# Side-chain requirements of a nanobody against a gammaproteobacterial cation transporter

The target was a cation transporter from Gammaproteobacteria, possibly a single domain of the full protein. The binding site lay mainly on its β-strands, with contributions from a helix and the C-terminal tail.

Target sequence: MNKEPSSPCACSGGNGQQTACASEQASTETTVFHVSNMDCRNEEALVRRTLEGMPGVERLLFDLPQRLLTISHREVSADALEQALNSVGMKAQAFRD

Starting nanobody: QVQLVESGGGLVQAGDSLRLSCAASGRRSGIYRMGWFRQAPGKERERVASILLILGTPDYADSVKGRFTISRDNAKRTLYLQMNTLKPEDTAVYYCAAALFDEYSYWGQGTQVTVSS

A model of the two together, with the target as the first chain:
């Protein structure tokens, strides 16, 4: 499935030169978190509200049965995301390679 | 980006076992799931097994449950597929794949497994 859900720049299809796209200066990272107490849709909704309010969070994928959360993010660190999750009562740990 | 290289394929007889390996190089951060797929001549590529990279939770296609075991060694950056009780129907090119989100975006070049009767 080819998806373009959170393109931060309209370089393709819209306008001009790809070399002028500001997205070359910022790179998107993807981090997987294990959130051990994220059990149900209420916790998912809390997490979604918390993260979608943070600048730089682009895409979220929830796997509630496995208590996993994948976040694509730019200009916000995995540590900051972990702290935000912990601040709302989620027990989140980032996978580091 | 991550690069994937499969090895361990070959020609075996029905009932034999074979273990495939997939070496991952480059950046694996953000990889949610890895898996093994296969494609027999004239058929669509199908998922054989997948594993959540962090938790190690496996999932299998019905056709291989009880015979195949997926595992990973994150320290060695390697994914394995142990294939027991092989059947001629298992003959295919086997591909290692990695998913950043809900789509497999990274693929190896494949390794041939041929099971003769």
């Amino acid at each position: 499935m080819n998806k373009e859900p959170s393109s931060p720049c309209a370089c393709s299809g819209g306008n001009g030169q790809q070399t002028a796209c500001a997205s070359e200066q910022a790179s998107t990272e993807t981090t997987v978190f294990h959130v051990s107490n994220m059990d149900c849709r209420n916790e998912e909704a809390l997490v979604r509200r918390t993260l979608e309010g943070m600048p730089g969070v682009e895409r979220l994928l929830f796997d509630l049965p496995q208590r996993l959360l994948t976040i694509s993010h730019r200009e916000v660190s995995a540590d900051a995301l972990e702290q935000a999750l912990n601040s709302v009562g989620m027990k989140a740990q980032a996978f580091r390679d | 980006q991550v690069q994937l290289v499969e090895s361990g394929g070959g020609l075996v007889q029905a009932g034999d076992s074979l273990r495939l390996s997939c070496a991952a190089s480059g950046r694996r951060s953000g990889i949610y799931r890895m898996g093994w797929f296969r494609q027999a001549p004239g058929k669509e590529r199908e998922r054989v097994a997948s594993i959540l990279l962090i938790l190690g939770t496996p999932d299998y296609a019905d056709s291989v449950k009880g015979r195949f075991t997926i595992s990973r060694d994150n320290a060695k950056r390697t994914l394995y597929l142990q294939m027991n009780t092989l059947k001629p129907e298992d003959t295919a090119v086997y591909y290692c794949a990695a998913a950043l989100f809900d789509e497999y975006s990274y693929w190896g070049q494949g390794t041939q497994v041929t099971v003769s009767s």

All structures and binding effects were computed rather than measured. Residues are numbered sequentially along each chain, not by an antibody convention.

In the starting model, the nanobody's CDR1 reached target residues T30, D63, L68 and D97. CDR2 lay against target V32, Q66, L68 and F95, while CDR3 covered the strands around target R59 and T70. Each candidate carried one replacement in the best design so far.

## 1. R28L

Predicted binding by the R28L variant resembled that of the starting design, which was retained. In CDR1, leucine gave up arginine's salt bridge with target D97 but preserved the backbone hydrogen bond to it. New packing of binder S29 on target D97, and of binder I54 on target L68, may have compensated.

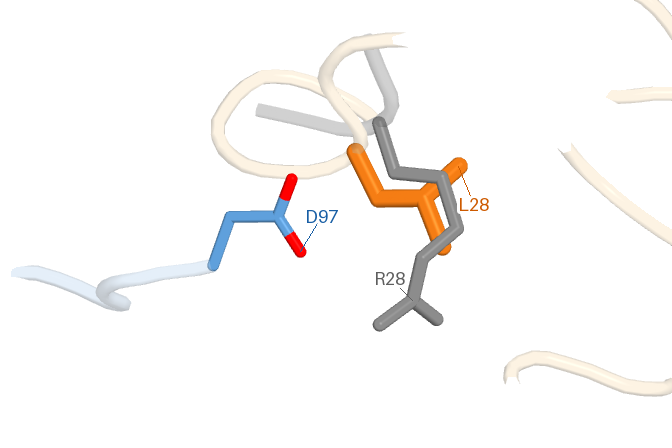
R28L beside target D97, with the old side chain in gray, the new one in orange and the target in blue. The close-ups each come from a single predicted structure, whose polar contacts are dashed; the text goes by what most predictions agree on, which may be fewer bonds.

## 2. I54F

According to the structural model, I54F decreased binding to the target. This CDR2 isoleucine had rested against target V32 and F95, whereas the variant could not be placed reliably. An aromatic ring may have been too large for that hydrophobic patch.

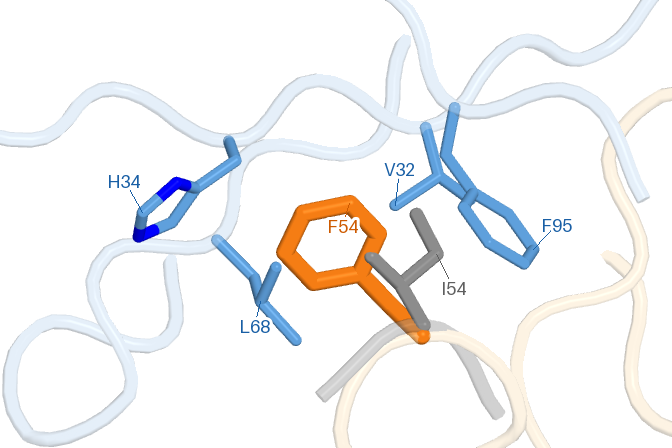
I54F with target V32, H34, L68 and F95.

## 3. R28S

Taken on its own, R28S appeared to disfavor predicted binding. No dependable complex emerged once serine replaced the arginine paired with target D97. Since leucine had been tolerated, lost bulk seemed a likelier cause than lost charge.

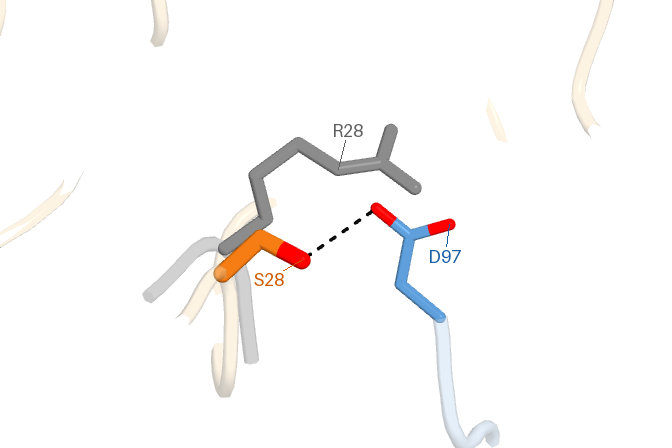
R28S beside target D97.

## 4. G30A

G30A was predicted to make the nanobody a looser binder. The CDR1 glycine had hydrogen-bonded backbone to backbone with target T30, and the variant's position was uncertain. Such close pairing may require glycine's small size or conformational freedom.

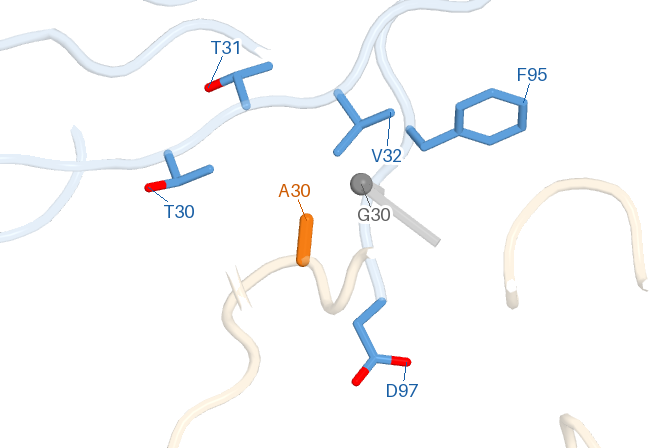
G30A with target T30, T31, V32, F95 and D97.

## 5. D102T

Computed binding by the D102T variant trailed that of the starting design, and its placement was unreliable. The CDR3 aspartate had formed a salt bridge with target R59, which neutral threonine could not reproduce, suggesting that the charge mattered.

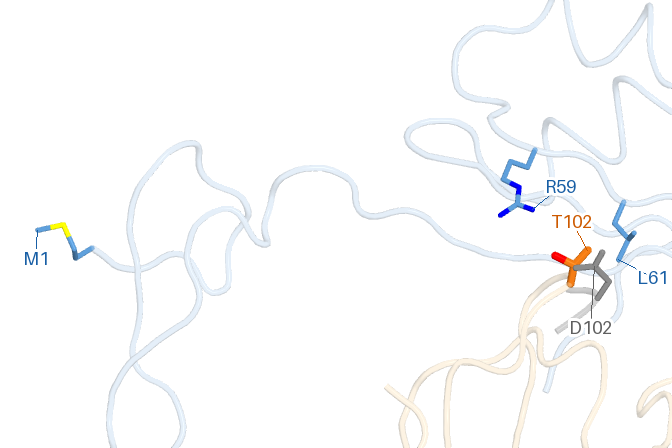
D102T with target M1, R59 and L61.

## 6. A99Q

In the structural model, A99Q greatly increased binding, and this candidate became the best design so far. Neither alanine nor glutamine at this CDR3 position touched the target consistently. Elsewhere, binder S29 gained hydrogen bonds to the backbones of target T30 and V32, while binder T57 lost its hydrogen bond to target Q66. The effect was presumably indirect, perhaps through loop conformation, but the contacts did not establish how.

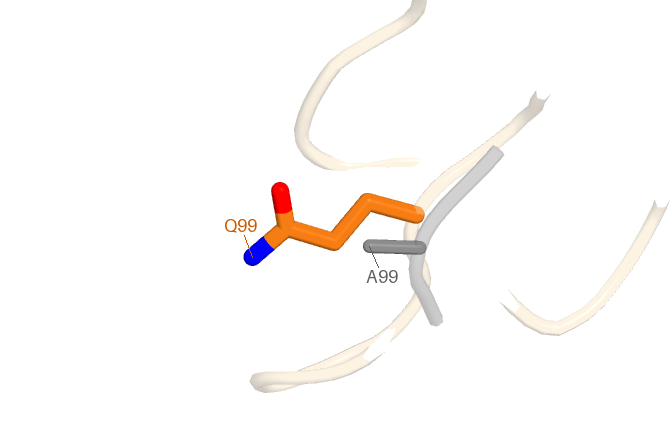
A99Q, with no target residue close enough to be drawn.

## 7. Y32D

Added to the A99Q design, Y32D appeared strongly to disfavor predicted binding. The CDR1 tyrosine had hydrogen-bonded to target D63 and packed against both D63 and L68, whereas aspartate touched only target V32. Binder R33 gained a salt bridge with target D63, but binder S29 lost its backbone pairing with target V32. A short acid was probably a poor substitute beside an acidic and hydrophobic surface.

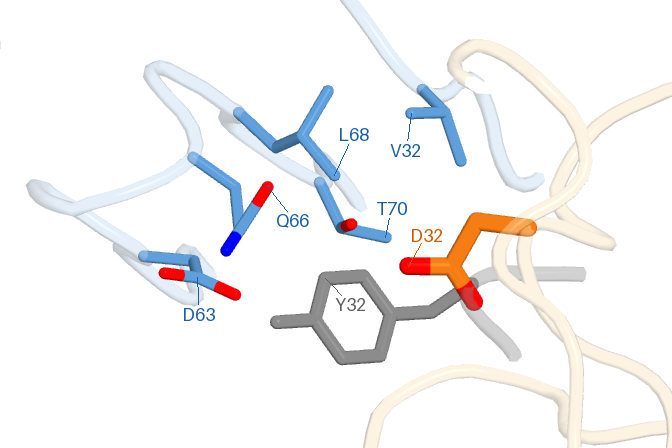
Y32D with target V32, D63, Q66, L68 and T70.

## 8. Y32E

Y32E was likewise expected to make a far looser binder. The longer glutamate reached target L68 and hydrogen-bonded to target T70, but brought its negative charge close to target D63. The pairing at binder S29 was again lost, and new salt bridges from binder R33 and R72 did not make up the deficit. Both acids thus pointed to the value of tyrosine's ring and hydrogen-bond donor.

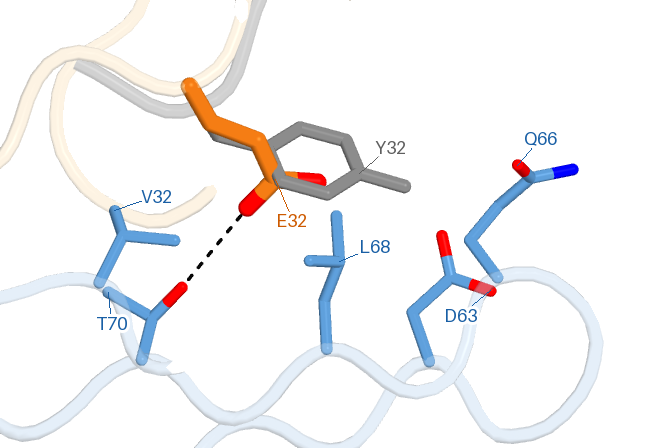
Y32E with target V32, D63, Q66, L68 and T70.

## 9. F101N

Predicted binding by the F101N variant fell far behind that of the best design so far. This CDR3 phenylalanine had spanned target T30, R59, L61, T70 and S72. Asparagine yielded no trustworthy complex, plausibly because a small polar group could not cover that broad surface.

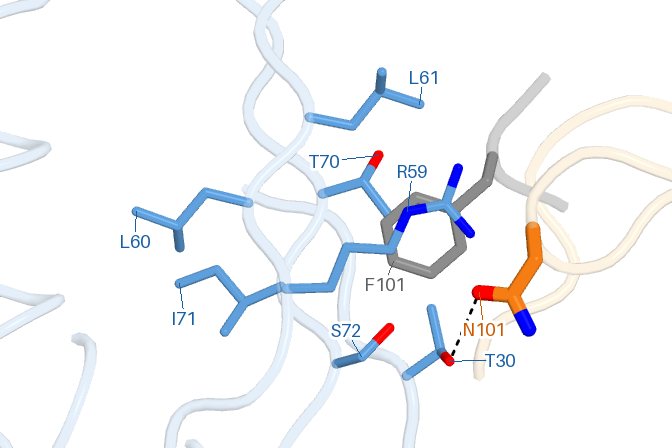
F101N with target T30, R59, L61, T70, S72 and adjacent residues.

## 10. R28L with A99Q

According to the model, R28L increased binding in the A99Q background, and it was carried forward. Leucine again forfeited the salt bridge with target D97 while keeping the backbone hydrogen bond and packing there. Binder R27 gained hydrogen bonds to target T31 and the T30 backbone, the latter lost by binder S29, and binder I54 reached target H34. The contrast with the first candidate suggested that the benefit depended on how CDR1 was already seated.

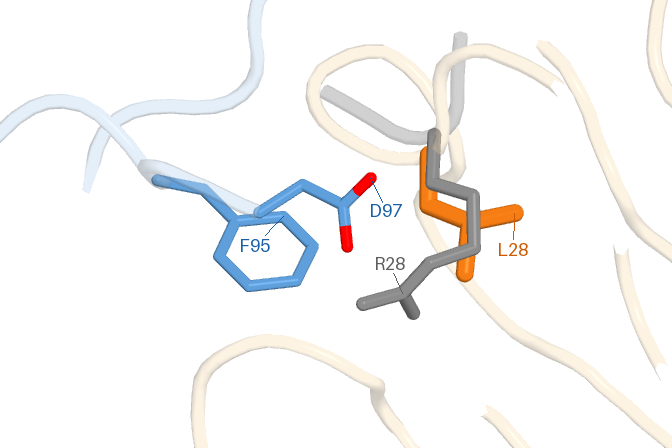
R28L with target F95 and D97.

## 11. S29D

Considered alone, S29D appeared highly unfavorable for computed binding. Serine's backbone had paired with target V32, whereas aspartate lay against target D97, hydrogen-bonding to its backbone but placing like charges together. Binder R27 also lost its hydrogen bonds to target T30 and T31. The acid seemed to disturb the alignment of CDR1.

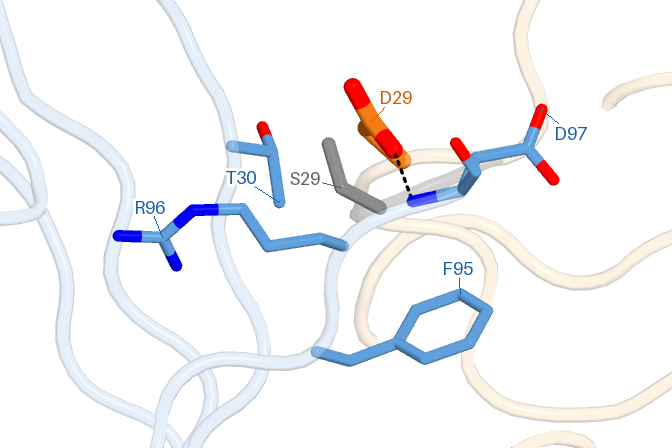
S29D with target T30, F95, R96 and D97.

## 12. L100V

L100V was predicted to make the nanobody a tighter binder, and it joined A99Q and R28L in the best design so far. Both side chains at this CDR3 position packed on target T30, and the only new contact was between binder R27 and target E29. The smaller valine may have let the loops settle more closely, although the contacts offered little explanation.

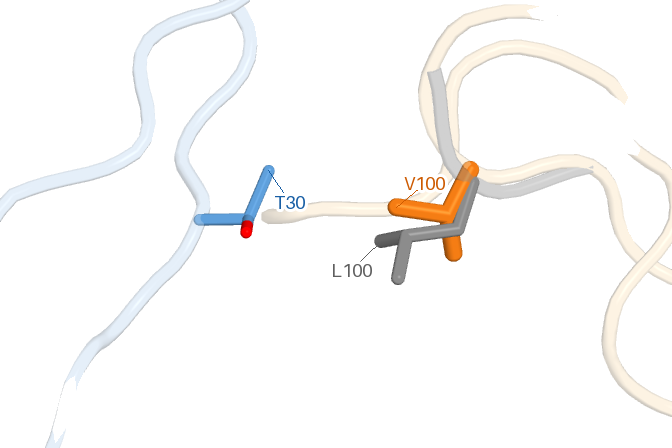
L100V beside target T30.

## 13. L52I

Modelled binding by the L52I variant was comparable to that of the best design so far, which stayed unchanged. In CDR2, leucine had touched target Q66 and L68, and isoleucine retained only Q66. Binder L55 also moved into contact with target Q66, possibly offsetting the loss.

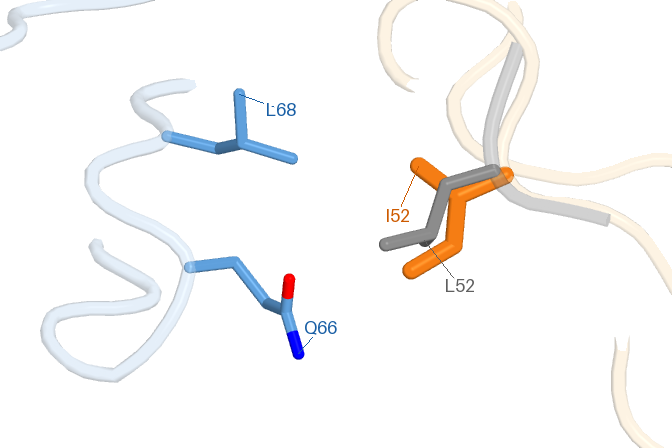
L52I with target Q66 and L68.

## 14. I31V

According to the structural model, I31V left binding essentially unaffected, and it was not adopted. Either CDR1 side chain only grazed target V32 and F95, so removing a methylene group probably cost little.

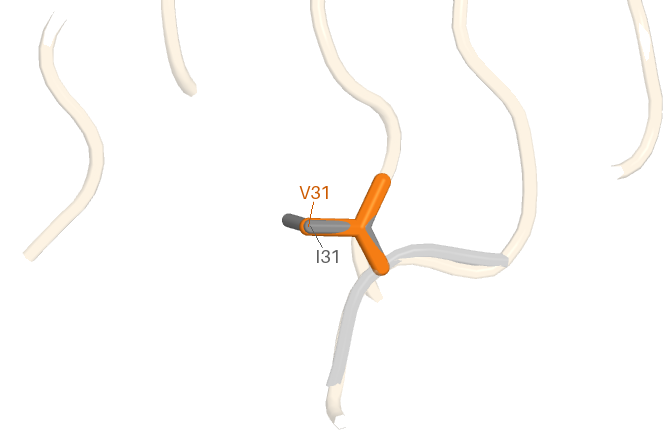
I31V, with no target residue near enough to be drawn.

## 15. S29A

By itself, S29A appeared neutral for predicted binding, and serine was retained. Alanine preserved the backbone pairing with target V32. The hydroxyl therefore seemed dispensable, and the earlier penalty for aspartate more likely reflected its charge or size.

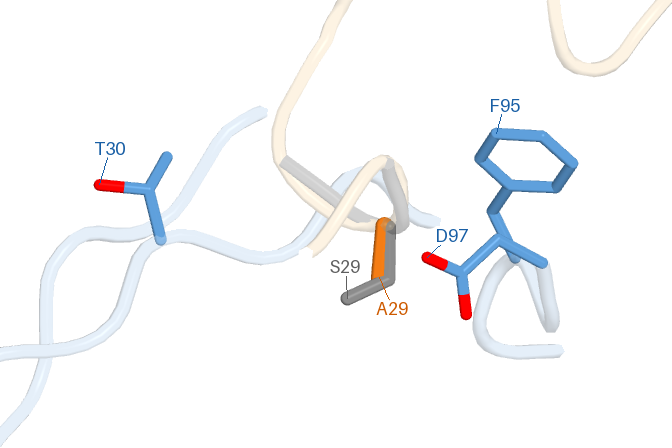
S29A with target T30, F95 and D97.

## 16. F101Y

F101Y was expected to make a much looser binder than the best design so far. Tyrosine kept most of phenylalanine's packing, exchanging that on target S72 for hydrogen bonds to S72 and the target R59 backbone. Those bonds did not explain the decline, although burying a hydroxyl may have cost more than they returned. As with asparagine, added polarity seemed unsuitable here.

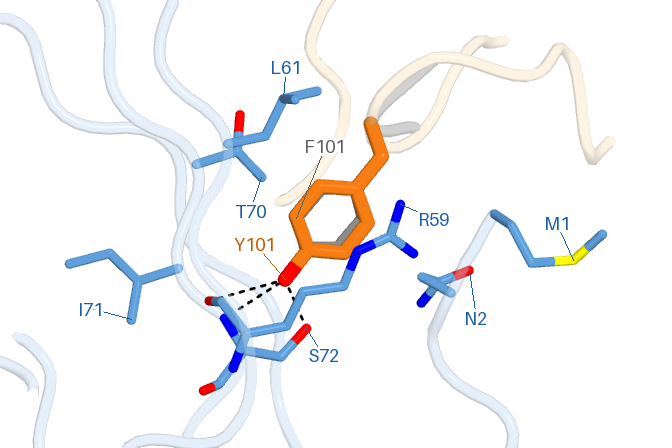
F101Y with target R59, L61, T70, S72 and surrounding residues.

## 17. I54V

Predicted binding by the I54V variant roughly matched that of the best design so far, so isoleucine remained. Valine kept the packing on target L68 and F95 and touched target V32 instead of H34. Either β-branched aliphatic side chain apparently fitted this patch.

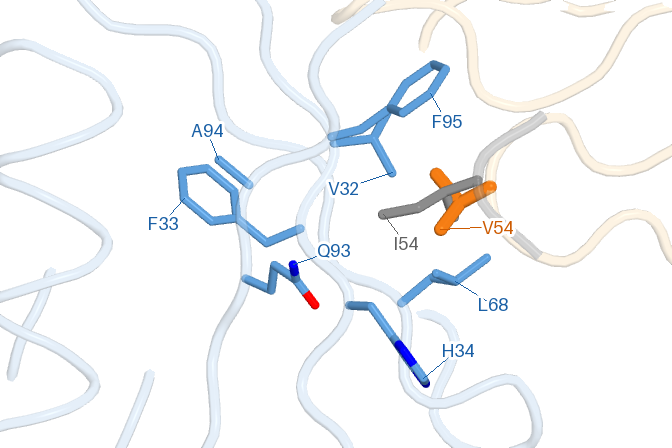
I54V with target V32, H34, L68, F95 and neighboring residues.

## 18. I54P

In the model, I54P decreased binding to the target. Proline retained contact with target L68 but not H34 or F95, and binder L28 no longer packed on target D97. Its ring probably covered the patch poorly and may have constrained the CDR2 backbone.

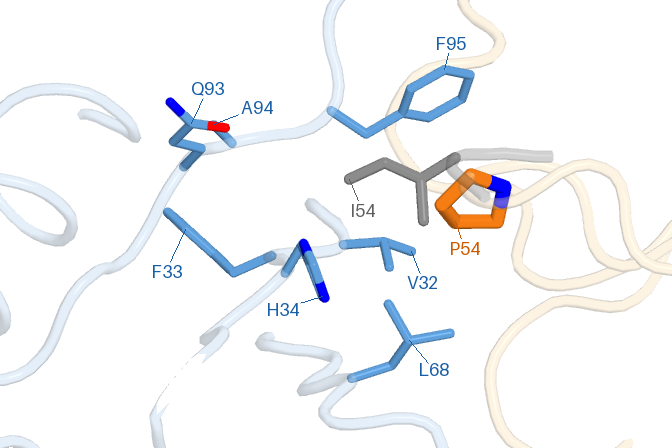
I54P with target V32, H34, L68, F95 and neighboring residues.

## 19. G26D

Taken on its own, G26D appeared to weaken predicted binding and was not kept. Both residues at this CDR1 position made only glancing contact with target D97. However, binder R27 lost its packing and salt bridge with target E29 and its hydrogen bond to the target T30 backbone. Aspartate may have restricted the loop or competed for that arginine.

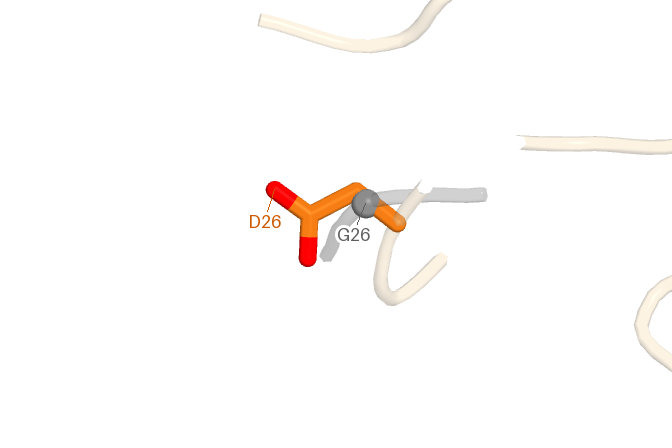
G26D, with no target residue close enough to be shown.

## The final design and what the predictions favor

The best design overall combined R28L, A99Q and L100V. Its interface was modelled with confidence, and its predicted binding far exceeded that of the starting nanobody.

Final nanobody: QVQLVESGGGLVQAGDSLRLSCAASGRLSGIYRMGWFRQAPGKERERVASILLILGTPDYADSVKGRFTISRDNAKRTLYLQMNTLKPEDTAVYYCAAQVFDEYSYWGQGTQVTVSS

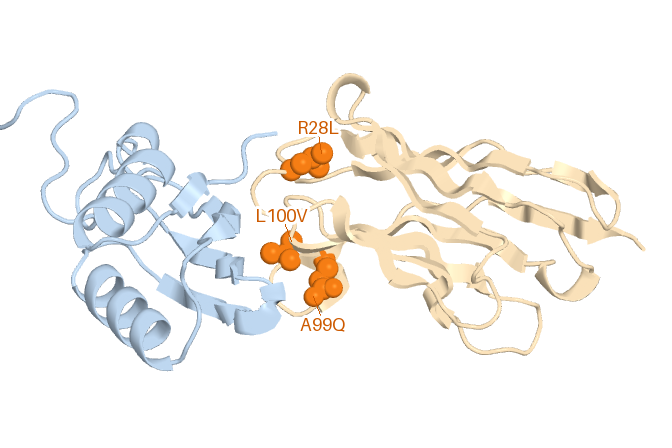
The final complex, with the target in pale blue, the binder in pale orange and the replaced side chains as orange spheres.

The predictions favored a CDR1 paired backbone to backbone with target T30 and V32, using glycine at binder position 30 and serine or alanine at 29. Binder R27 engaged target E29, T30 and T31, while framework R77 formed a salt bridge with target D97. Position 28 appeared to need bulk more than charge, with leucine preferred once Q99 was present. Tyrosine at 32 suited target D63 and L68.

In CDR2, aliphatic residues at 52 to 55 covered target H34, Q66, L68 and F95, with isoleucine or valine favored at 54. In CDR3, the predictions favored valine at 100 against target T30, phenylalanine at 101 across the strands, and aspartate at 102 opposite target R59. Glutamine at 99 brought the largest predicted gain without steady target contact.

The predictions argued against acids at binder positions 26, 29 and 32, near the target's own aspartates. They also disfavored serine at 28, alanine at 30, phenylalanine or proline at 54, polar groups at 101 and loss of the charge at 102.